# Side-chain changes in a minibinder against an SRPBCC family protein

The starting design is a 74-residue minibinder that lays two helices across a largely hydrophobic surface of its target, an SRPBCC family protein from Actinomycetota.

Target sequence: MAVVRRTIACPRTEVFAALITPETFPKWLVGAREIRAVDDGWPAVGTAFHHRVGLVGPLTVADNSKVLAIEEPRLLTLEVRARPLGRGRVTFTLTDQPGPGGPQTVVEVDEVPIGLLAPTRPLVDPLIAHRNRQSLANLAEFLAGDQSR

Starting design: GRREYYYSYRGRGRGRDDPAAFFLSRLSERVSAFVKKQIRLAEKAKSPKDKRLLLLAAVYAIIAYIYVEIFLTQ

The two are predicted to dock like this:
Amino acid sequence: MAVVRRTIACPRTEVFAALITPETFPKWLVGAREIRAVDDGWPAVGTAFHHRVGLVGPLTVADNSKVLAIEEPRLLTLEVRARPLGRGRVTFTLTDQPGPGGPQTVVEVDEVPIGLLAPTRPLVDPLIAHRNRQSLANLAEFLAGDQSR
Amino acid sequence: GRREYYYSYRGRGRGRDDPAAFFLSRLSERVSAFVKKQIRLAEKAKSPKDKRLLLLAAVYAIIAYIYVEIFLTQ
């Protein structure tokens, strides 16, 4: 289990908006290279965005991430695929928190590798946590820059 | 820039001749070739067990590369 938590100095609605706007992902989500397409109706359950994911050096794969559950502005669950190598389930949970500069958001990311990656979980879980810590830090910086107008 | 582990190191330039960056670039090319080969063999494999083992080999190579990258760039 690779659970990561960060408090972001931004209202929950703004944080959630970034989570459901795939066009922003290359700016903050570690490993996101290119958004190729977004399904009509995104982010309704069952819709996906399609992207290219870097694996090692020049090696990339094209794959998708599909919405499994959404309760705006507090919950988003995605199935992330990197065929043929594996799948993952990512859950973002957002909790309001008061702060000195106004409302803040506690973002929790729980990512679970599934399928082929199951035998590798002891080695993969620390990498997932490391990557997601960096992505949340990047998200905080991205949202701070966005607020600058 | 910060390191990207799951999706590969890319575009986090250092602007200097860095022995670690040079080594990682060469290693990533070799790991990429190995991974491509395992995937190609898995596509041709007749047995689901063989297919799974070939893909696991690719996954472990990727994991090993990422750990080496972390160790060398911290």

All structures and effects on binding described here are computed estimates, presumably reasonable but never measured.

In the binder's first helix, V31 touches target V56, and S32 forms a hydrogen bond to that residue's backbone. V35 and K36 lie against target L59, while I39 meets target P84 and L85.

In the second helix, L55, L56 and V59 cover a patch around target P84, L85, L116 and L117, and I62 and Y65 flank target V56. I63, I66 and I70 follow the target helix bearing L123, L127 and H130. Y60 and Y67 form hydrogen bonds to the backbone of target P119 and L123, respectively.

Each variant is built on the best design so far. Residues belong to the binder unless identified as the target's.

## R10H and L56F

Binding after R10H and L56F is predicted to be weaker. R10, in the N-terminal loop, has no steady target contact, whereas L56 rests against target L116. Phenylalanine keeps that position hydrophobic but alters its shape. The variant cannot be placed confidently, and neither change can be singled out.

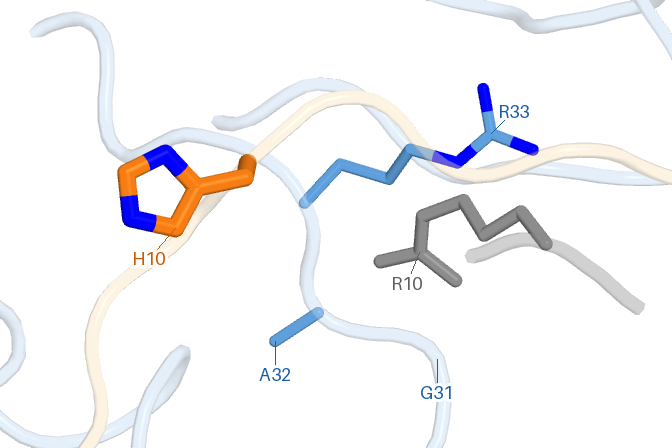
R10H overlaid on the earlier pose near target G31, A32 and R33, with the old side chain gray, the new one orange and target residues blue. The close-ups each come from a single predicted structure, whose polar contacts are dashed; a bond that most other predictions lack is treated as absent in the text.

## A58W and Y65L

The modelled interaction between the target and the A58W/Y65L variant suffers. In the second helix, A58 only grazes target L85, and Y65 leans on target V56. Tryptophan may crowd the interface, or leucine may lack the ring's reach, but no reliable pose distinguishes these possibilities.

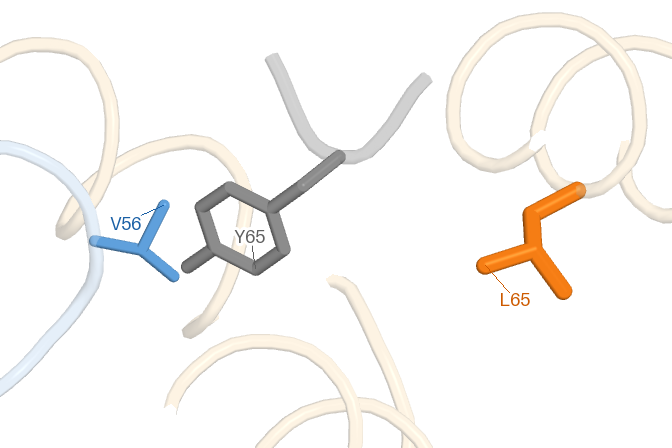
Y65L overlaid on the earlier pose beside target V56.

## R3M and S32D

Predicted affinity for the R3M/S32D variant goes down, and its placement is uncertain. Loop residue R3 has no steady partner, while S32 bonds to the backbone of target V56. A charged aspartate cannot donate a hydrogen bond as serine does and is costly to bury, although R3M may also contribute.

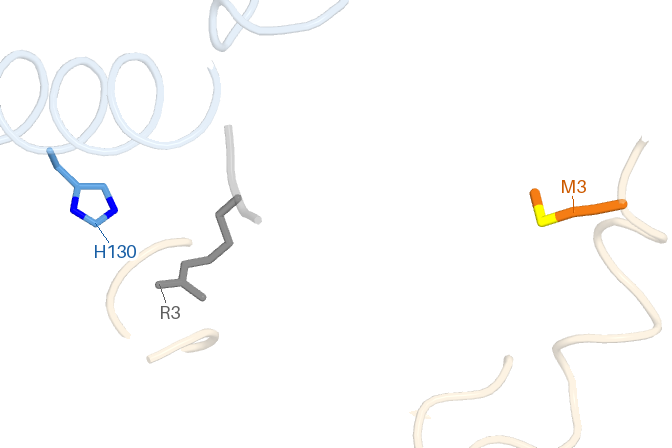
R3M overlaid on the earlier pose near target H130.

## S8N and S32L

Binding after S8N and S32L is expected to be weaker. S8 lies in the loop without a lasting target contact. Leucine at position 32 removes the hydroxyl that bonds to target V56 and adds bulk. This is a plausible cause, but the changes come together and yield no dependable pose.

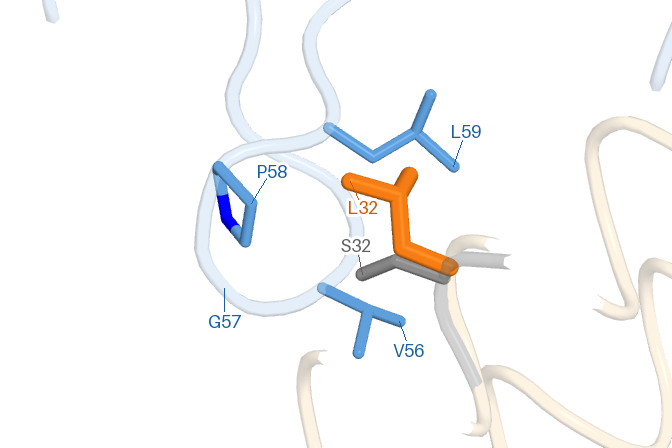
S32L overlaid on the earlier pose beside target V56, G57, P58 and L59.

## S32M

With S32M alone, the computed interaction suffers, and the binder has no well-defined position. Methionine is flexible and might suit nonpolar neighbours, but it appears to be a poor substitute for serine's bond to the backbone of target V56.

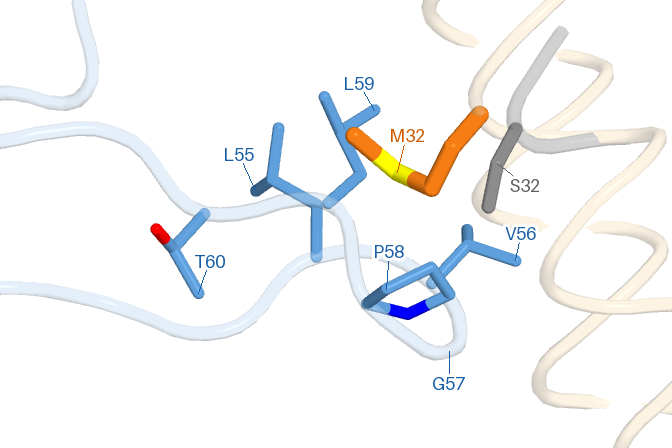
S32M overlaid on the earlier pose along target residues L55 to T60.

## R10G

Predicted affinity for the R10G variant goes down, with no trustworthy pose. Since R10 has no steady target contact, the contacts do not explain this. Glycine may loosen an already glycine-rich loop, or the arginine's charge may matter at a distance.

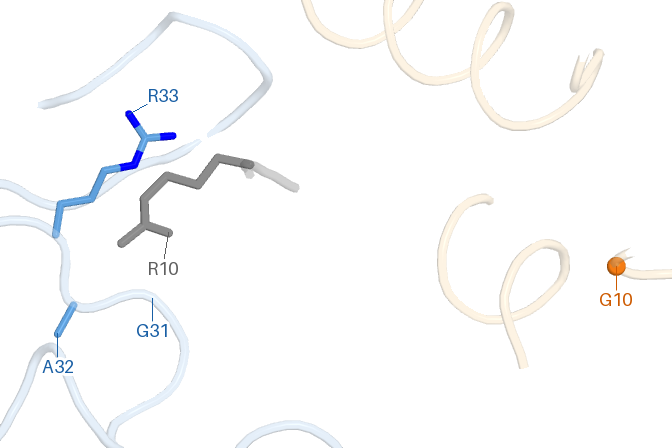
R10G overlaid on the earlier pose near target G31, A32 and R33.

## S32A

Binding after S32A is predicted to be weaker, and the complex is poorly defined. Alanine removes the hydroxyl without adding bulk, so crowding cannot explain every result at this position. The simpler inference is that the starting pose relies on serine's hydrogen bond to target V56.

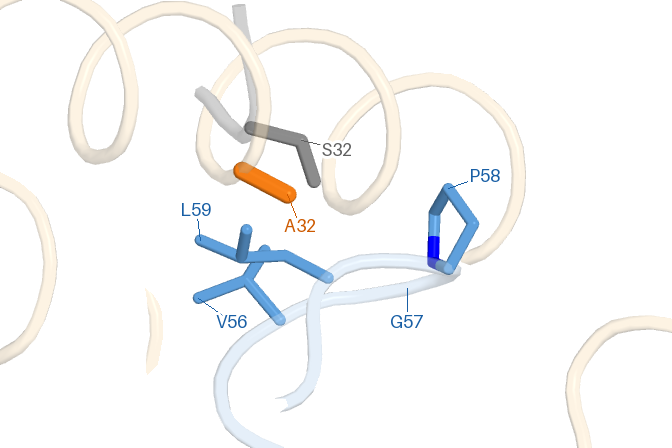
S32A overlaid on the earlier pose beside target V56, G57, P58 and L59.

## Y5S

The modelled interaction with the Y5S variant suffers. A small polar side chain replaces an aromatic ring in the loop, and the binder can no longer be placed reliably. Y5 has no consistent target partner, leaving the cause unclear.

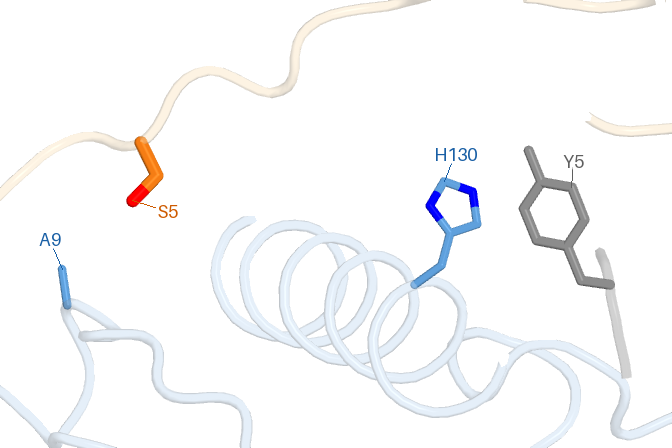
Y5S overlaid on the earlier pose with target A9 and H130.

## S32I

Predicted affinity for the S32I variant falls, and no convincing pose emerges. Like alanine and methionine, isoleucine lacks the hydroxyl that reaches target V56. Similar outcomes from such different shapes again suggest that the polar contact matters here.

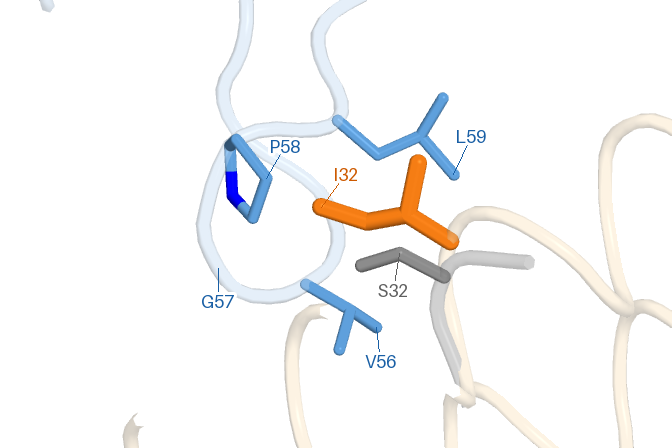
S32I overlaid on the earlier pose beside target V56, G57, P58 and L59.

## E4F and Y6L

Binding after E4F and Y6L is computed to be weaker. Both changes make the loop more hydrophobic, at positions with no steady hold on the target. The variant's placement is uncertain, and the contacts offer no explanation.

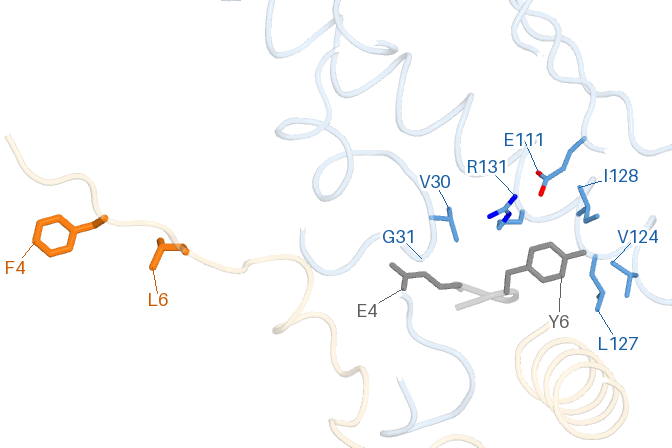
E4F and Y6L overlaid on the earlier pose, with target residues including V30, E111, L127 and R131.

## Y7E

The predicted interaction with the Y7E variant is essentially unaffected. Neither tyrosine nor glutamate at this loop position engages the target steadily. The pose shifts and brings R52 against target L116, but without evident benefit, so the change is not kept.

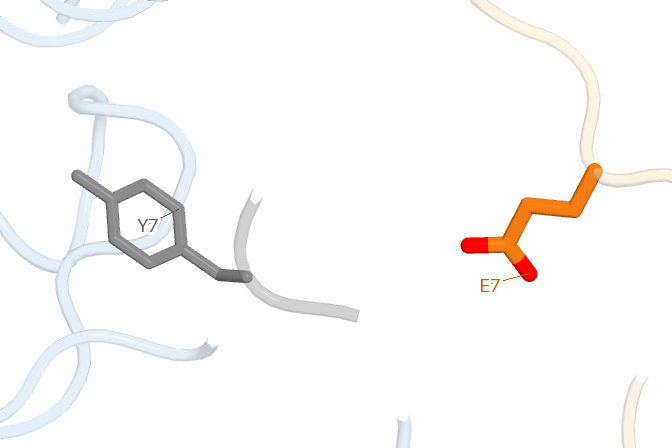
Y7E, with the old binder overlaid on the new pose and no target residue close enough to draw.

## Y6F and K36A

Predicted affinity for the Y6F/K36A variant goes down. Y6 has no regular target contact, but K36 lies against target L59. Lysine's long hydrocarbon stem can cover a leucine in a way that alanine cannot. Lost packing is thus plausible, though there is no reliable pose and Y6F may share the responsibility.

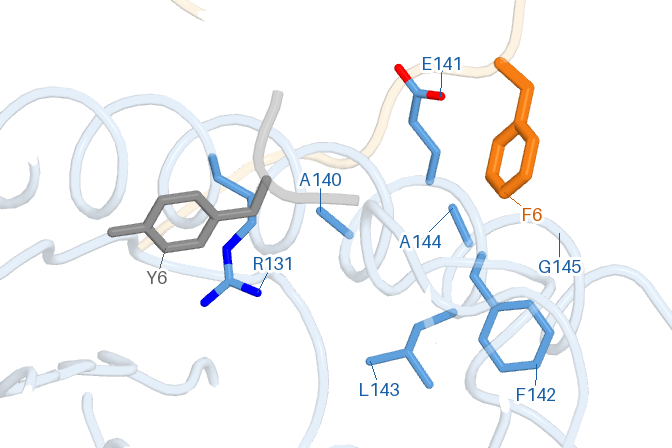
Y6F overlaid on the earlier pose near target R131 and A140 to G145.

## R10E and L55R

Binding after R10E and L55R is expected to be weaker, with the pose left unresolved. R10E reverses a loop charge that has no steady partner. L55R puts a charge where leucine nestles against target P84 and L116. That nonpolar patch probably disfavors arginine, although the effects cannot be separated.

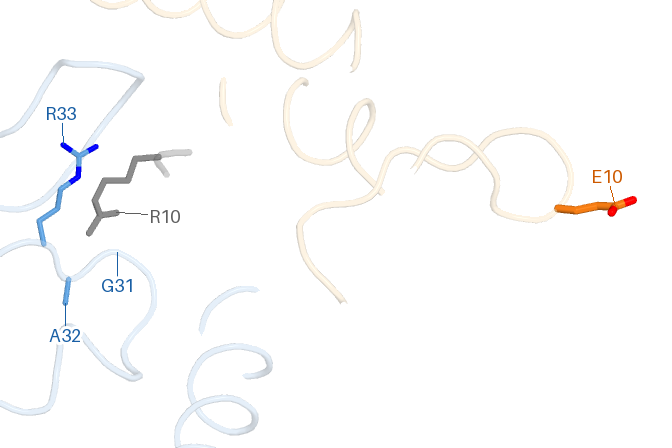
R10E overlaid on the earlier pose near target G31, A32 and R33.

## Y6R and Y67F

The modelled interaction with the Y6R/Y67F variant suffers, and its geometry is uncertain. Y67 touches target L127 and bonds to the backbone of target L123. Phenylalanine keeps the ring but cannot make that bond. This may matter, as may the new charge at position 6, where tyrosine has no steady contact. The starting design remains the best design so far.

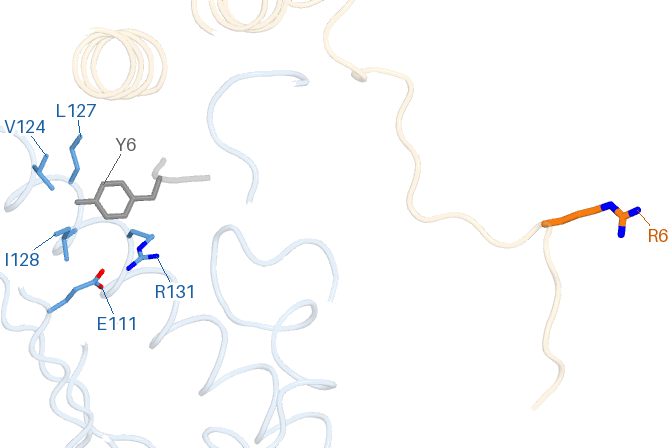
Y6R overlaid on the earlier pose, with target residues including E111, L127 and R131.

## L56Y

Binding after L56Y is predicted to be stronger. Tyrosine preserves leucine's contact with target L116, adds a hydrogen bond to that residue's backbone and reaches target T120. A ring tipped with a hydroxyl seems well suited to a loop offering both nonpolar surface and exposed backbone. The earlier L56F variant lacks this hydroxyl, though it also carries R10H.

The pose shifts as well. I63 leaves target T120, and S32 gives up its bond to target V56 while settling against target P58, so that bond is dispensable in this arrangement. L56Y is carried forward.

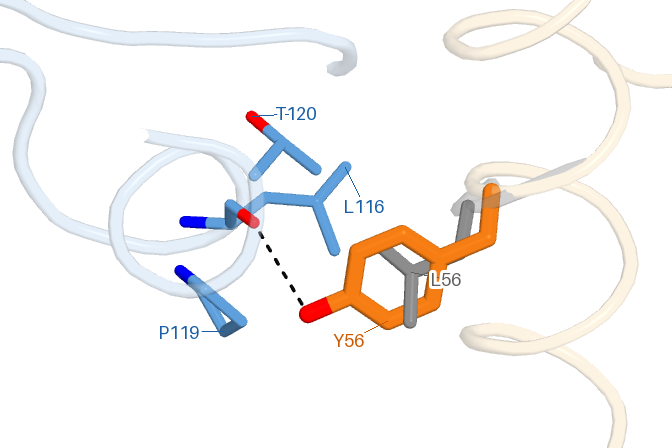
L56Y with target L116, P119 and T120.

## R2K

Predicted affinity for the R2K variant stays about the same. In the best design so far, loop residue R2 touches target E141. Lysine keeps the positive charge but loses steady contact as the pose shifts, suggesting that this contact contributes little. R2 is retained.

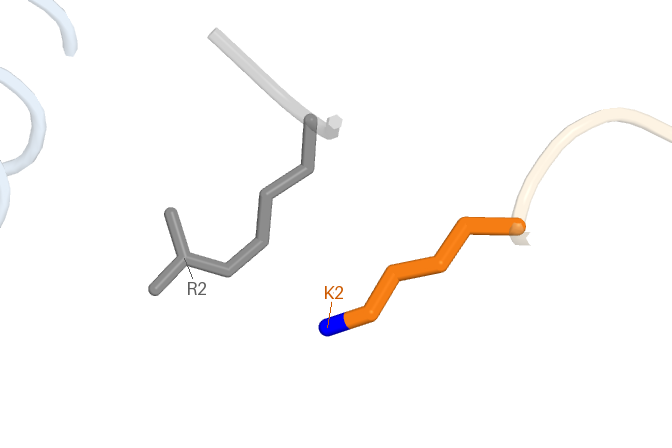
R2K, with the old binder overlaid on the new pose and no target residue close enough to draw.

## A20K and V59I

The computed interaction with the A20K/V59I variant benefits. Position 20, in the first helix, has no steady target contact before or after. At position 59, isoleucine keeps valine's contacts with target L85 and L117 and also reaches target L116. Its extra carbon plausibly fills this leucine cluster better, though a contribution from A20K cannot be excluded. Both changes are kept.

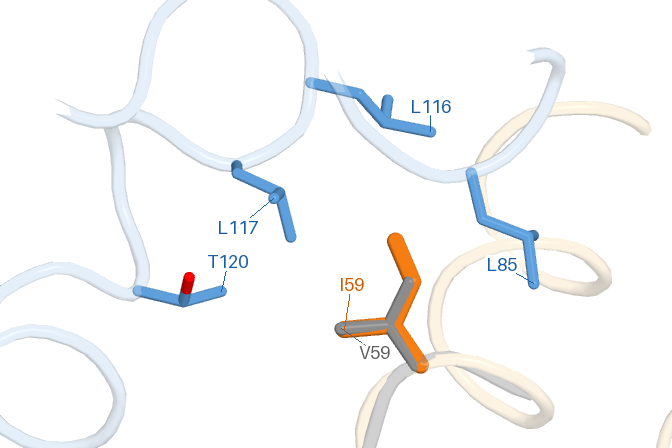
V59I with target L85, L116, L117 and T120.

## G1A and Y67M

Binding after G1A and Y67M is predicted to be far weaker, with no dependable pose. G1 has no lasting target contact. Methionine at position 67 removes both the ring beside target L127 and the hydroxyl bonded to target L123. Together with the Y67F result, this suggests that tyrosine matters here, although neither replacement is tested alone.

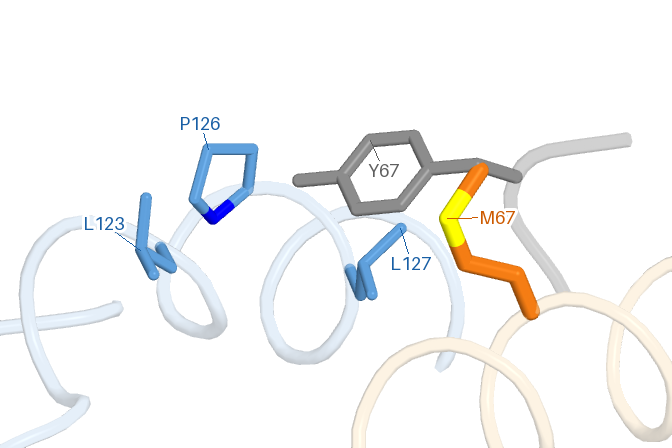
Y67M with target L123, P126 and L127.

## P48K and I66E

Predicted affinity for the P48K/I66E variant goes up. Position 48 has no steady target contact in either form, and glutamate at position 66 lies against target L127, as isoleucine does. Elsewhere, V35 gains contact with target V56, I63 with target L127, and Y67 with target L123 through added packing.

Glutamate may offer its nonpolar stem to the leucine while its charge complements nearby target R131, although no salt bridge is established. Replacing proline may also adjust the beginning of the second helix. Neither change can take sole credit, and both are kept.

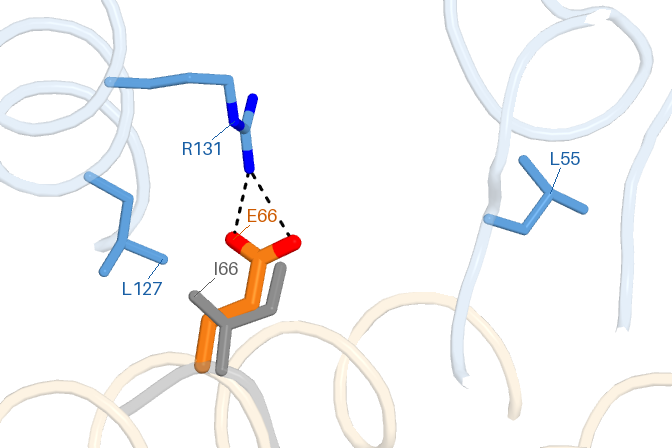
I66E with target L55, L127 and R131.

## The resulting design and the target's preferences

The best design overall combines A20K, P48K, L56Y, V59I and I66E. It is predicted to bind far better than the starting design, and its interface is modelled with confidence.

Final design: GRREYYYSYRGRGRGRDDPKAFFLSRLSERVSAFVKKQIRLAEKAKSKKDKRLLLYAAIYAIIAYEYVEIFLTQ

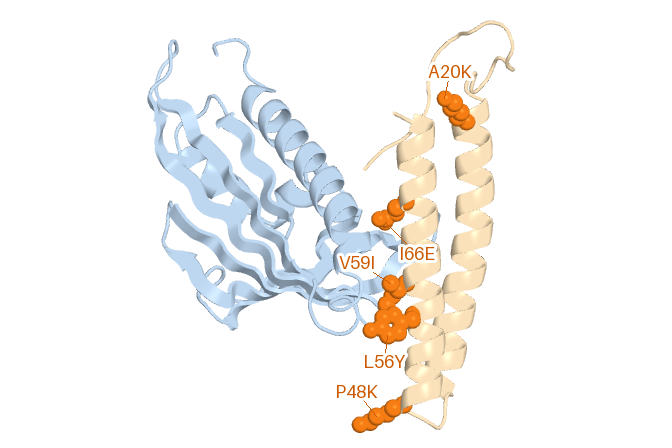
The whole final complex, with the target pale blue, the binder pale orange and side chains that differ from the start as orange spheres.

The predictions favor a broad nonpolar face spanning both helices. V31, V35, I62 and Y65 surround target V56, while V35 and K36 cover target L59. I39, L55, A58 and I59 meet the patch formed by target P84, L85, L116 and L117. Y60, I63 and I70 continue along the target from T120 to H130.

Within this face, the predictions favor tyrosines at positions 56 and 67, which combine packing with hydrogen bonds to the backbone of target L116 and L123. Serine is preferred at position 32, although its alternatives are tested only in the starting design. Isoleucine at 59 and glutamate at 66 are favored in company with K20 and K48.

The changes to avoid, by these predictions, are replacing S32 and, on the less direct evidence of paired changes, removing the Y67 hydroxyl, placing arginine at 55 or tryptophan at 58, and shortening K36 or Y65. The N-terminal loop also calls for caution: no variant altered there improves predicted binding, and Y5S and R10G each weaken it despite removing no steady contact.